The target is a DUF1488 family protein from Hyphomicrobiales.

Target sequence: MGSYRISVRRDIALAEFSVGVHDESCKSLARVDALSTMHAKKVARDLISLVRRRDPDGVFTVRRDLRPTA

Starting antibody Fv, numbered sequentially along each chain: VH: QVQLPESGPRLVKPSETLSLTCSVSGESINNSNNYWTWIRQHPGKGLEWIGNIDFTGGTDYSPSLKTRLTISIDTSKNQFYLRLNSATAADTAVYYCAREREFTGERVIFGSIIDVWGQGTTVTVSS VL: DIVMTQSPLSLPVTPGEPASISCRSSQSLVDSDGETYLDWYLQKPGQSPQLLIYLASNRFSGVPDRFSGSGSGTYFTLKISRVEAEDVGVYYCMQDVEEPYTFGQGTKVEIK

Predicted complex (target, then binder):
Amino acid sequence: MGSYRISVRRDIALAEFSVGVHDESCKSLARVDALSTMHAKKVARDLISLVRRRDPDGVFTVRRDLRPTA
Amino acid sequence: QVQLPESGPRLVKPSETLSLTCSVSGESINNSNNYWTWIRQHPGKGLEWIGNIDFTGGTDYSPSLKTRLTISIDTSKNQFYLRLNSATAADTAVYYCAREREFTGERVIFGSIIDVWGQGTTVTVSS
Amino acid sequence: DIVMTQSPLSLPVTPGEPASISCRSSQSLVDSDGETYLDWYLQKPGQSPQLLIYLASNRFSGVPDRFSGSGSGTYFTLKISRVEAEDVGVYYCMQDVEEPYTFGQGTKVEIK
């Protein structure tokens, strides 16, 4: 049972979101761009699903960094 | 204890702008886990989601209102706002501000709940 | 937009008896994470709505255990095992699987 972090980062300059998942060693397992808040939620749900296929009992934490990148 | 009182004119003439303020107390509006939300309730009808705003100013609007709707935020005043242009009688409703909060517990889910509601303010659009 | 349809629209009840409210959605509310994005709210007379149930079946903090939610896909039920006088009001289901978030038309529960 691994520990994973889902991150949601907003890039105001590009008007986009970046959604990623990392393992407990901070290794990036995936990162996907999203175009809106709801799209970012949908992507995050998909990433959870993908991780759970390999690790059904995986534990997740969430990090949101919505601060403008300027 | 988080509270979300709504304020603004209770009577709006047709074609004018409906403007409301939600004053957030008990919590900083500058919270990345929250979406600050407007919802209205029409006389004799149910609830309608209007839209929301995050602390960075990012908005999502109901498509039916989008062309007339502006939601804005002032983190220094701990307030967020609703402006609805070109008001008609159909905009007569009780308006609620609300807190939409992301899940942060042991069950990590990318969804949210609307867990705190203001008391509501009635706005009548009438000549 | 996802249409949410509640039944019944009016539900007179006798205190102590069970009550059941249904909600149907025009599209599935189950997303890829396997969760069901359906919430229930109660608006008591003269009050703002309050959250009762989230993700179809989870009671929100402070909600009595006589309230239970069930369902998946497009059909959902809120049950009150033993109605109390304080349970009167209008019950709304809401989906937040996609924007715009949409509510059912409401079910008014009242003592007969």

All structures here were computed, and each effect on binding comes from a calculation on the modelled interface, not from an experiment.

## Mutant 1

Light-chain S32->A + D33->N made a poorer predicted binder than the starting design, which remained the incumbent. In CDR-L1, S32 had hydrogen-bonded to target D46, and D33 had rested against target R45. Alanine removed a hydroxyl and asparagine removed a negative charge beside an arginine. Either loss may have mattered, but the mutant could not be placed reliably on the target.

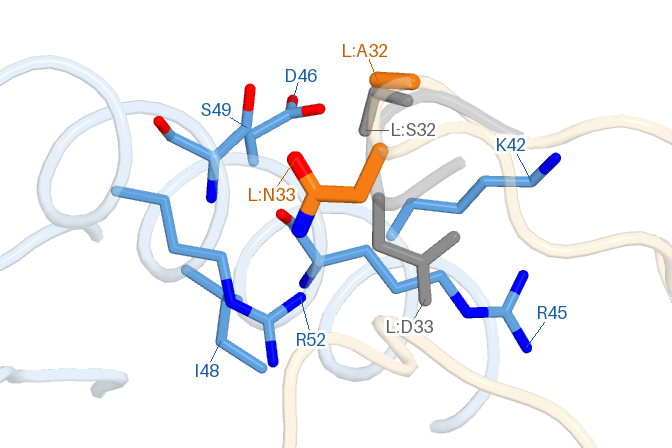
Light-chain S32->A + D33->N overlaid on the earlier pose near target R45 and D46, with old side chains gray, new ones orange and target residues blue. Throughout, dashed lines are the polar contacts of just the one model drawn; some don't hold up in repeat predictions, and the text doesn't count them.

## Mutant 2

With light-chain S32->Y + Y37->Q, the predicted binder was again poorer. A bulky ring replaced the serine bonded to target D46, while CDR-L1 lost the tyrosine that both lay against target R45 and hydrogen-bonded to it. Glutamine can form hydrogen bonds but offers no aromatic face. The resulting pose was uncertain, and neither swap could be blamed alone.

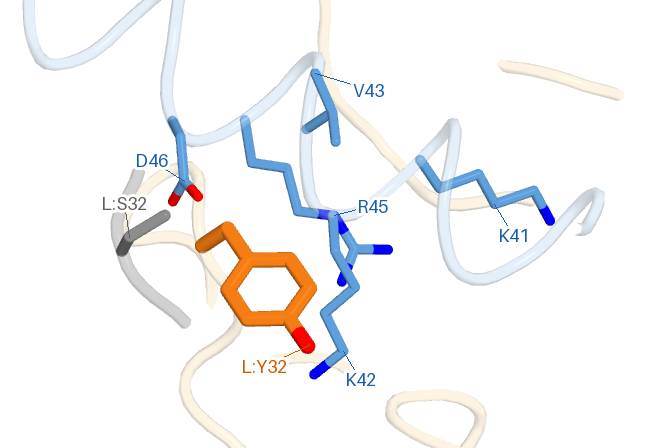
Light-chain S32->Y superimposed on the earlier pose, with target K42, R45 and D46.

## Mutant 3

Light-chain Y101->L was about as good a predicted binder as the incumbent and was not kept. The CDR-L3 tyrosine had leaned on target M38, which leucine only grazed. Light-chain D96 gained a salt bridge to target K41 and a backbone hydrogen bond to target R45, perhaps offsetting the looser fit.

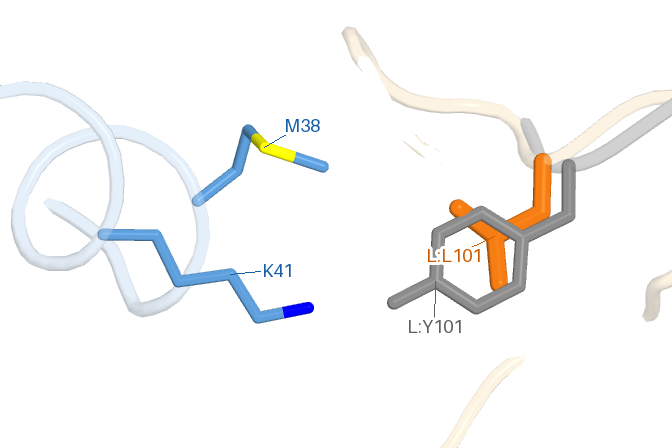
Light-chain Y101->L beside target M38 and K41.

## Mutant 4

Light-chain Y101->F gave a better predicted binder and became the incumbent. Phenylalanine preserved the contact with target M38, as expected of a ring beside a methionine, so the hydroxyl appeared dispensable. The benefit may have come indirectly: heavy-chain E102 and V108 settled against target K41 and T61, respectively, and the backbone of light-chain V97 bonded to target R45.

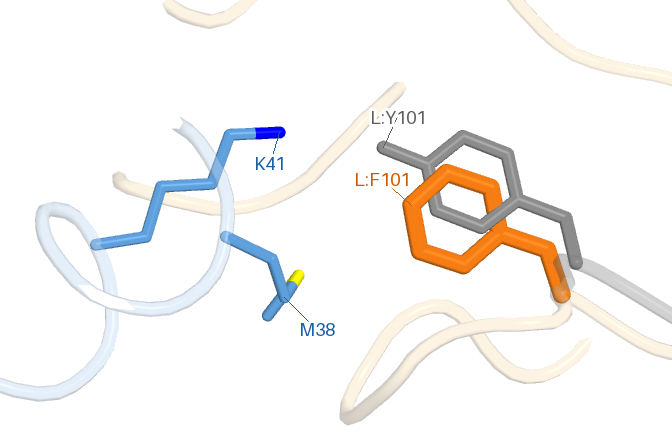
Light-chain Y101->F with target M38 and K41.

## Mutant 5

Heavy-chain F110->M + light-chain Y37->H produced a far poorer predicted binder. F110, in CDR-H3, had filled a hydrophobic patch formed by target I6, A44, I48 and V62, with its backbone bonded to target R45. Y37 had held that same arginine. Both large rings were replaced at once, and no dependable pose emerged to separate their effects.

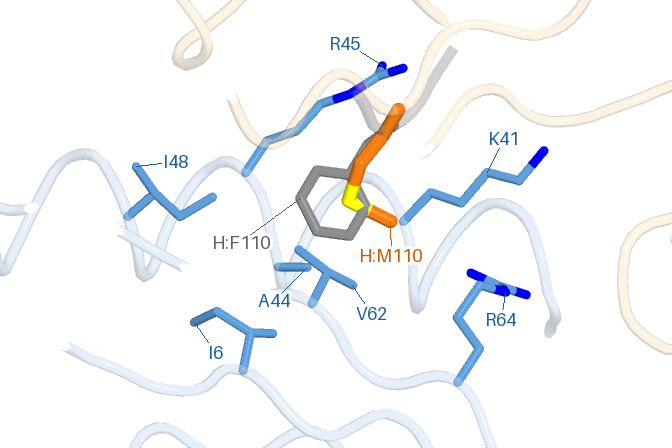
Heavy-chain F110->M among target I6, A44, R45, I48 and V62.

## Mutant 6

Heavy-chain G111->V was a poorer predicted binder. This CDR-H3 glycine had only skimmed target K41 and R45, and valine made no lasting contact. Nearby, heavy-chain V108 lost target V62 and F110 lost target I48, although new contacts formed elsewhere. A branched side chain probably disturbed a loop shape that glycine had allowed.

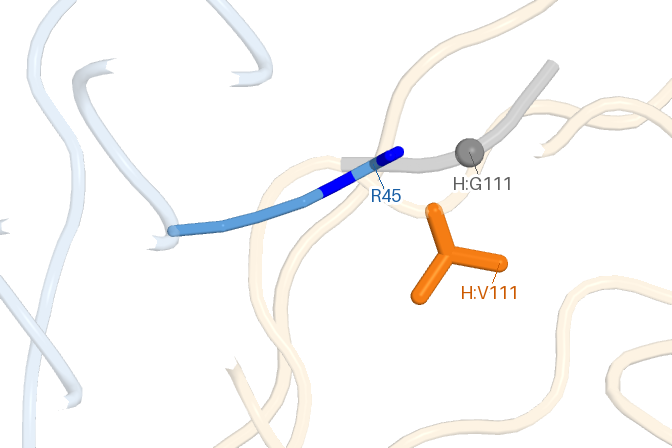
Heavy-chain G111->V near target R45.

## Mutant 7

A poorer predicted binder also came from light-chain D33->N + D96->E. Residue 33 exchanged its contacts with target R45 and I48 for a hydrogen bond to target R52, while residue 96, in CDR-L3, remained at the fringe of target R45. CDR-H3 shifted too, with heavy-chain I109 taking over target I48 from F110. Removing an acid beside the arginine was a plausible cost, though not an isolated one.

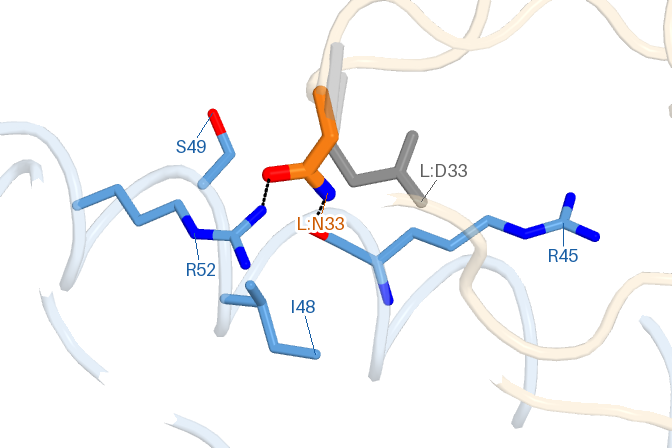
Light-chain D33->N with target R45, I48 and R52.

## Mutant 8

On its own, light-chain Y37->H made a far poorer predicted binder. Tyrosine had supplied target R45 with both a broad ring and a hydrogen bond. Histidine is shorter and presumably could not do both jobs, although the model gave no trustworthy placement to confirm this. This swap alone could have accounted for the drop in mutant 5.

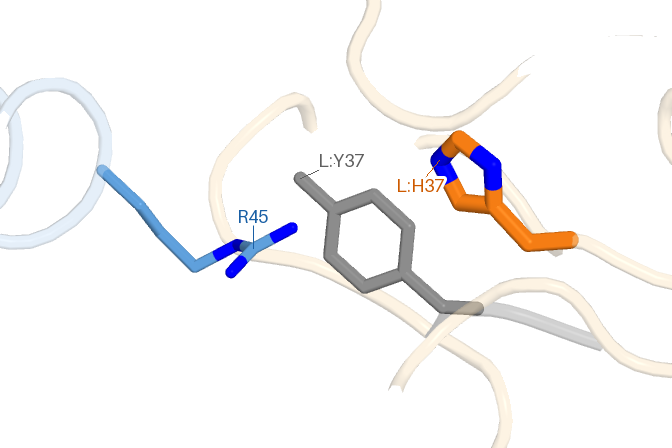
Light-chain Y37->H next to target R45.

## Mutant 9

Shortening a CDR-L3 acid with light-chain E99->D yielded a poorer predicted binder. Aspartate still touched target M38, so the local contact did not explain the result. Farther away, heavy-chain E102 lost its salt bridge to target K41, and heavy-chain V108 left target T61 and V62. New contacts, including a bridge from light-chain D96 to target K41, apparently did not compensate.

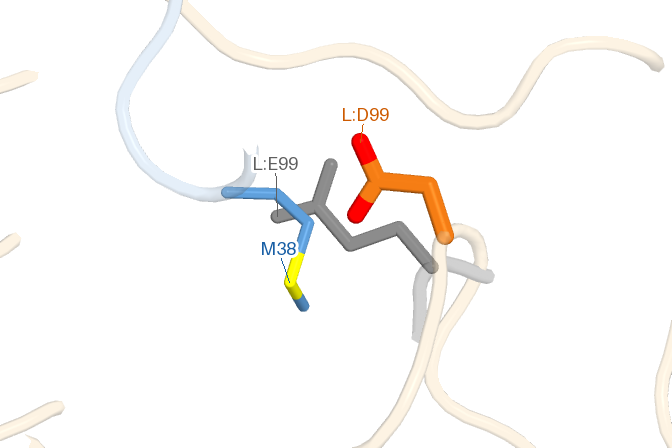
Light-chain E99->D against target M38.

## Mutant 10

Heavy-chain F110->P + S112->T + light-chain V97->A was a better predicted binder, and all three swaps passed into the new incumbent. Proline gave up phenylalanine's hydrophobic contacts, but its backbone bonded to target K41 as well as R45. T112 traded serine's hydrogen bond to target K41 for contact with target M38. A97 lost valine's backbone bonds to target K42 and R45.

CDR-H2 also engaged differently. Heavy-chain T56 released target R10, which instead took a backbone hydrogen bond from heavy-chain T59 and a salt bridge from D60. Proline restricts a backbone and may have favored this new seating, but the credit belonged to the combination.

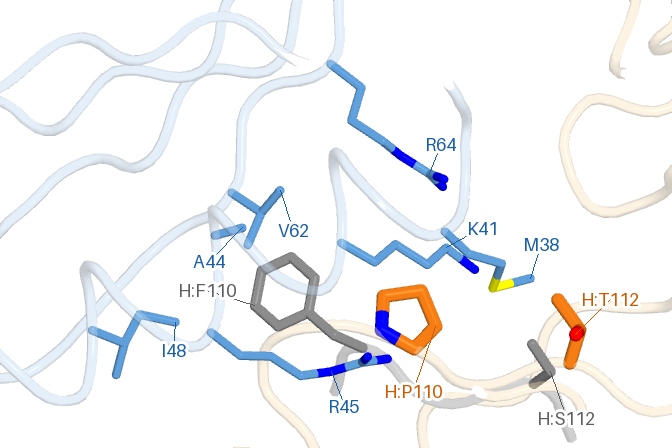
Heavy-chain F110->P + S112->T with target M38, K41, R45 and I48.

## Mutant 11

Heavy-chain Y35->W + G57->K + D60->L resulted in a far poorer predicted binder. Y35, in CDR-H1, had rested on target T37, and G57 had just brushed target I12. D60 had bridged to target R10, touched target S36 and hydrogen-bonded to target T37. Leucine could replace none of that polar bonding, making it a likely culprit, but the other swaps added bulk and the pose was unresolved.

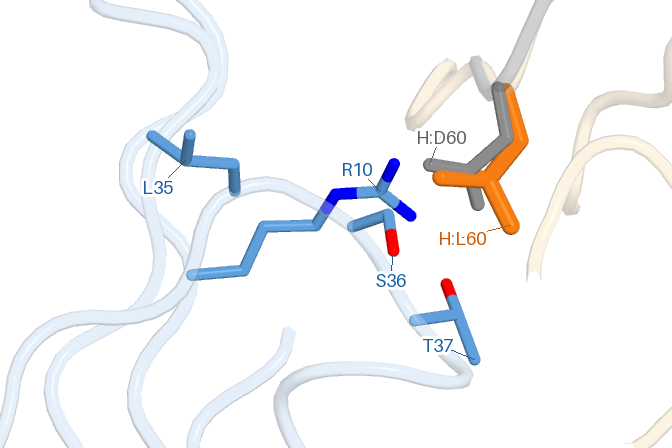
Heavy-chain D60->L laid over the earlier pose, with target R10, S36 and T37.

## Mutant 12

Heavy-chain V108->I + light-chain F101->Y gave a better predicted binder and took over as the incumbent. Isoleucine kept valine's contact with target I48 and also reached target F60, a good use of an extra carbon on a hydrophobic surface. The restored tyrosine lay against target M38, as phenylalanine had, while heavy-chain P110 lost its backbone bond to target R45. The added packing was a plausible source of the gain, although V108->I was never tested alone.

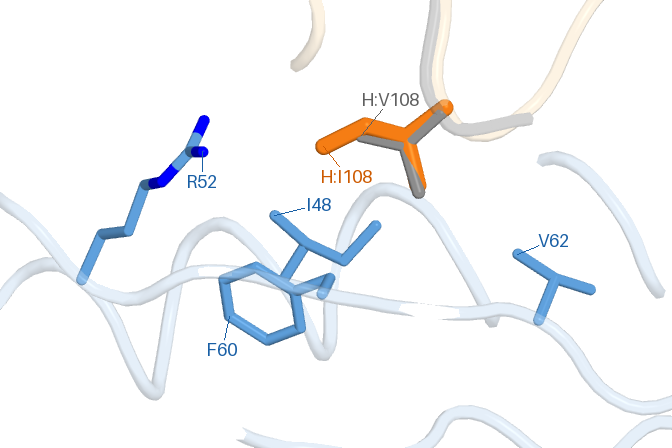
Heavy-chain V108->I facing target I48, F60 and V62.

## Mutant 13

In this new background, light-chain Y37->H was once more a far poorer predicted binder. Histidine scarcely reached target R45, losing the tyrosine's hydrogen bond and close fit. Light-chain D33 also lost its salt bridge to that arginine, and light-chain S32 its bond to the backbone of target D46. The tyrosine thus seemed to help hold the surrounding CDR-L1 contacts together.

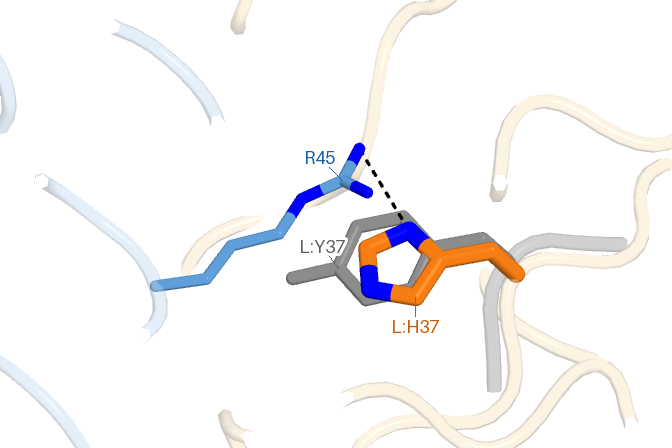
Light-chain Y37->H at target R45, with the old binder overlaid on the new pose.

## Mutant 14

Light-chain Y37->H + A97->V likewise made a far poorer predicted binder. A97 had only marginal contact with target M38 and K42, and bringing back valine did not make up for losing the tyrosine at target R45. With no reliable pose and a known harmful swap present, little could be learned about valine itself.

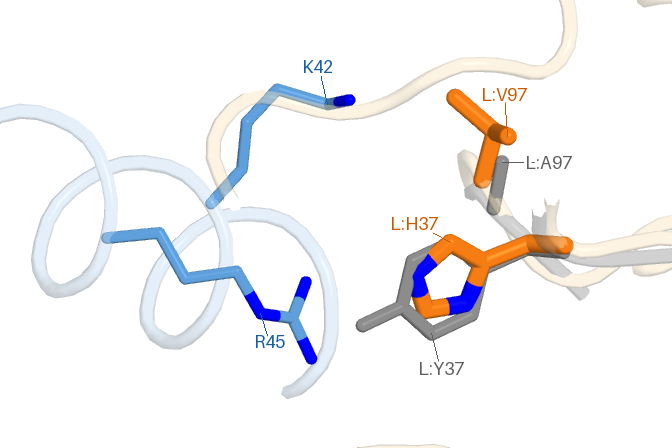
Light-chain A97->V + Y37->H superimposed on the earlier pose beside target K42 and R45.

## Mutant 15

The mutant with heavy-chain T56->N + G58->Q + E100->K was a poorer predicted binder. In CDR-H2, N56 replaced threonine's packing against target L66 with a bond to its backbone and touched target R67 and P68. Q58 reached target R10 and F17. K100, in CDR-H3, made no stable contact, where glutamate had grazed target M38.

However, heavy-chain D60 lost target R10 and S36, and light-chain E99 lost its bond to the backbone of target M38. Glutamine may have displaced the salt bridge, and lysine may have been unwelcome near this basic surface.

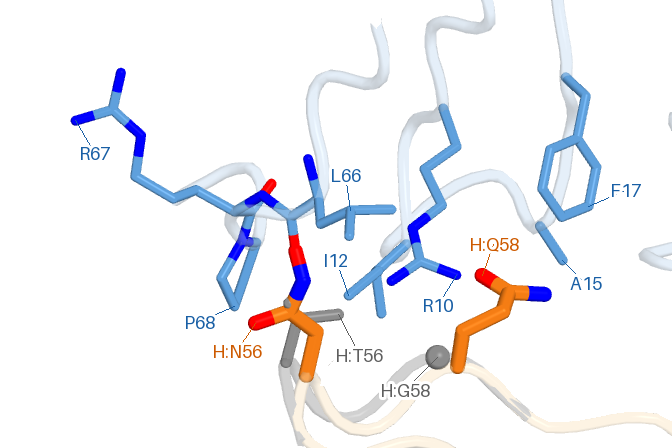
Heavy-chain T56->N + G58->Q with target R10, F17, L66, R67 and P68.

## Mutant 16

Heavy-chain S32->V + G57->A + light-chain D31->N led to a far poorer predicted binder. V32, in CDR-H1, met target R64, whereas serine had skimmed target L66, and A57 found no steady partner. Light-chain N31 still touched and hydrogen-bonded to target R45, but lacked aspartate's salt bridges to target K42 and R45. Relief of the repulsion from target D46 apparently did not make up for this. Heavy-chain T59 and D60 also let go of target R10, leaving several possible causes.

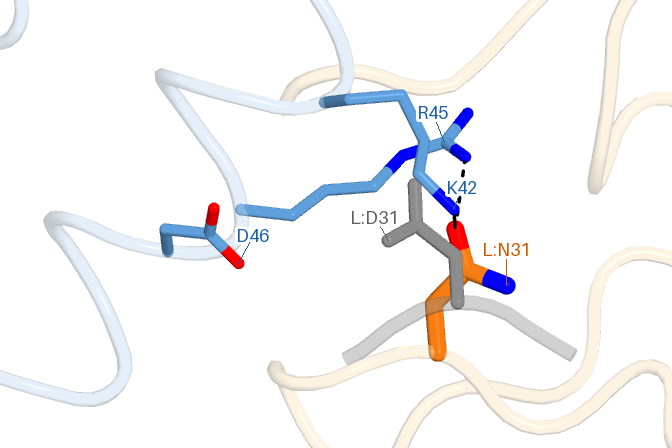
Light-chain D31->N among target K42, R45 and D46.

## Mutant 17

Heavy-chain P110->M was a far poorer predicted binder. Methionine nestled against target A44, R45 and V62, and the backbone bond moved from target K41 to R45. Yet heavy-chain T59 and D60 lost target R10, and T56 bonded to it again, as it had with phenylalanine at position 110. This suggested that proline supported the seating of the wider interface, which mattered more here than local packing.

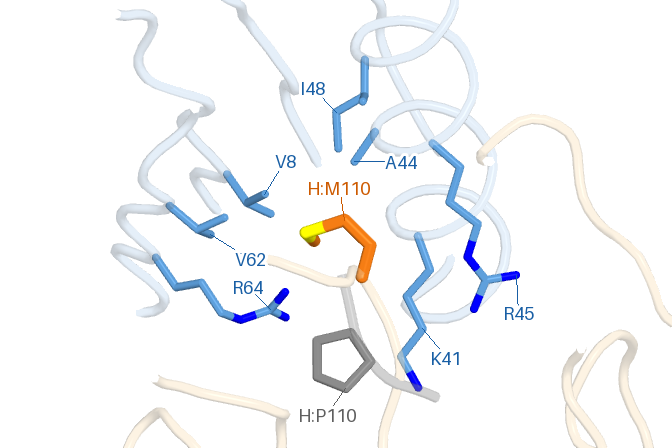
Heavy-chain P110->M with target K41, A44, R45 and V62.

## Mutant 18

Heavy-chain E102->L + light-chain Y37->H gave a far poorer predicted binder, and the incumbent stayed. The CDR-H3 glutamate had formed salt bridges to target K41 and R64, which leucine could not make. No credible pose was found, and because Y37->H was so damaging alone, the cost of E102->L remained unknown.

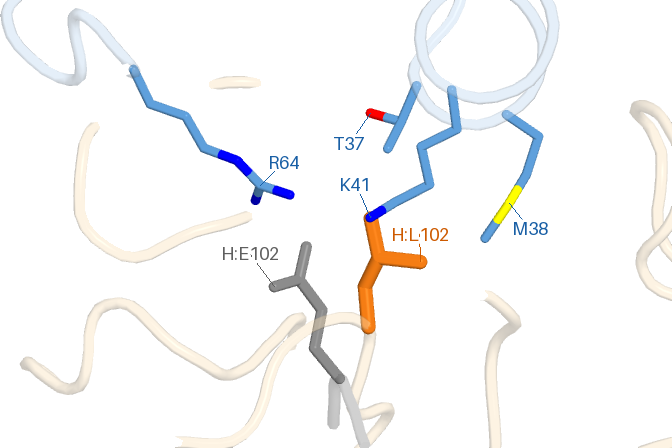
Heavy-chain E102->L overlaid on the earlier pose near target K41 and R64.

## The resulting design

Mutant 12 was the best overall and a far better predicted binder than the start, with an interface modelled at moderate confidence. It carried heavy-chain V108->I + F110->P + S112->T + light-chain V97->A, with light-chain Y101 back in place.

Its sequence: VH: QVQLPESGPRLVKPSETLSLTCSVSGESINNSNNYWTWIRQHPGKGLEWIGNIDFTGGTDYSPSLKTRLTISIDTSKNQFYLRLNSATAADTAVYYCAREREFTGERIIPGTIIDVWGQGTTVTVSS VL: DIVMTQSPLSLPVTPGEPASISCRSSQSLVDSDGETYLDWYLQKPGQSPQLLIYLASNRFSGVPDRFSGSGSGTYFTLKISRVEAEDVGVYYCMQDAEEPYTFGQGTKVEIK

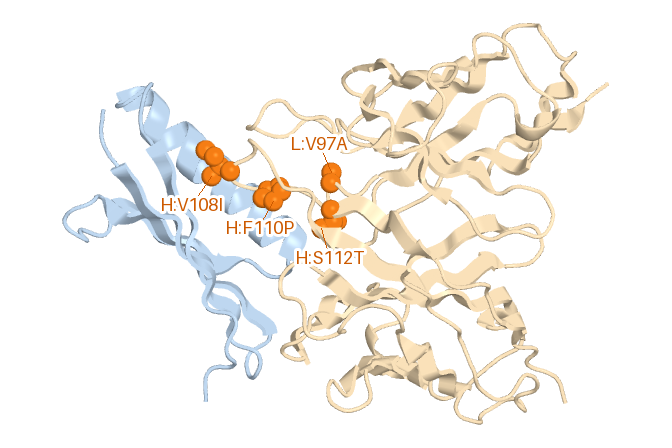
The whole final complex, with the target pale blue, the binder pale orange and side chains that differ from the start as orange spheres.

## What the predictions favored

The predictions favored acidic side chains facing the target's basic residues. Light-chain D31 and D33 served target R45, with D31 also reaching target K42. Heavy-chain E102 bridged target K41 and R64, and heavy-chain D54 and D60 paired with target R10. The clearest single preference was for tyrosine at light-chain 37, giving target R45 both a ring and a hydrogen bond. Beside it, the small hydroxyl side chain of light-chain S32 suited target D46.

Nonpolar contacts completed the interface. Heavy-chain I108 and I109 covered the region around target A44, I48 and F60, while heavy-chain Y35 lay on target T37 and F55 on target L66. Target M38 was met by heavy-chain T112, light-chain E99 and a ring at light-chain 101, where tyrosine and phenylalanine both served and leucine was tolerated. In CDR-H3, the models favored P110 followed by G111, probably for the loop shape they allowed.

The single swaps to avoid were light-chain Y37->H and E99->D, and heavy-chain G111->V and P110->M. Neutralizing the interface acids was also disfavored, though only ever tested alongside other changes. Extra local contacts did not improve predicted binding when they came at the expense of CDR-H2's hold on target R10.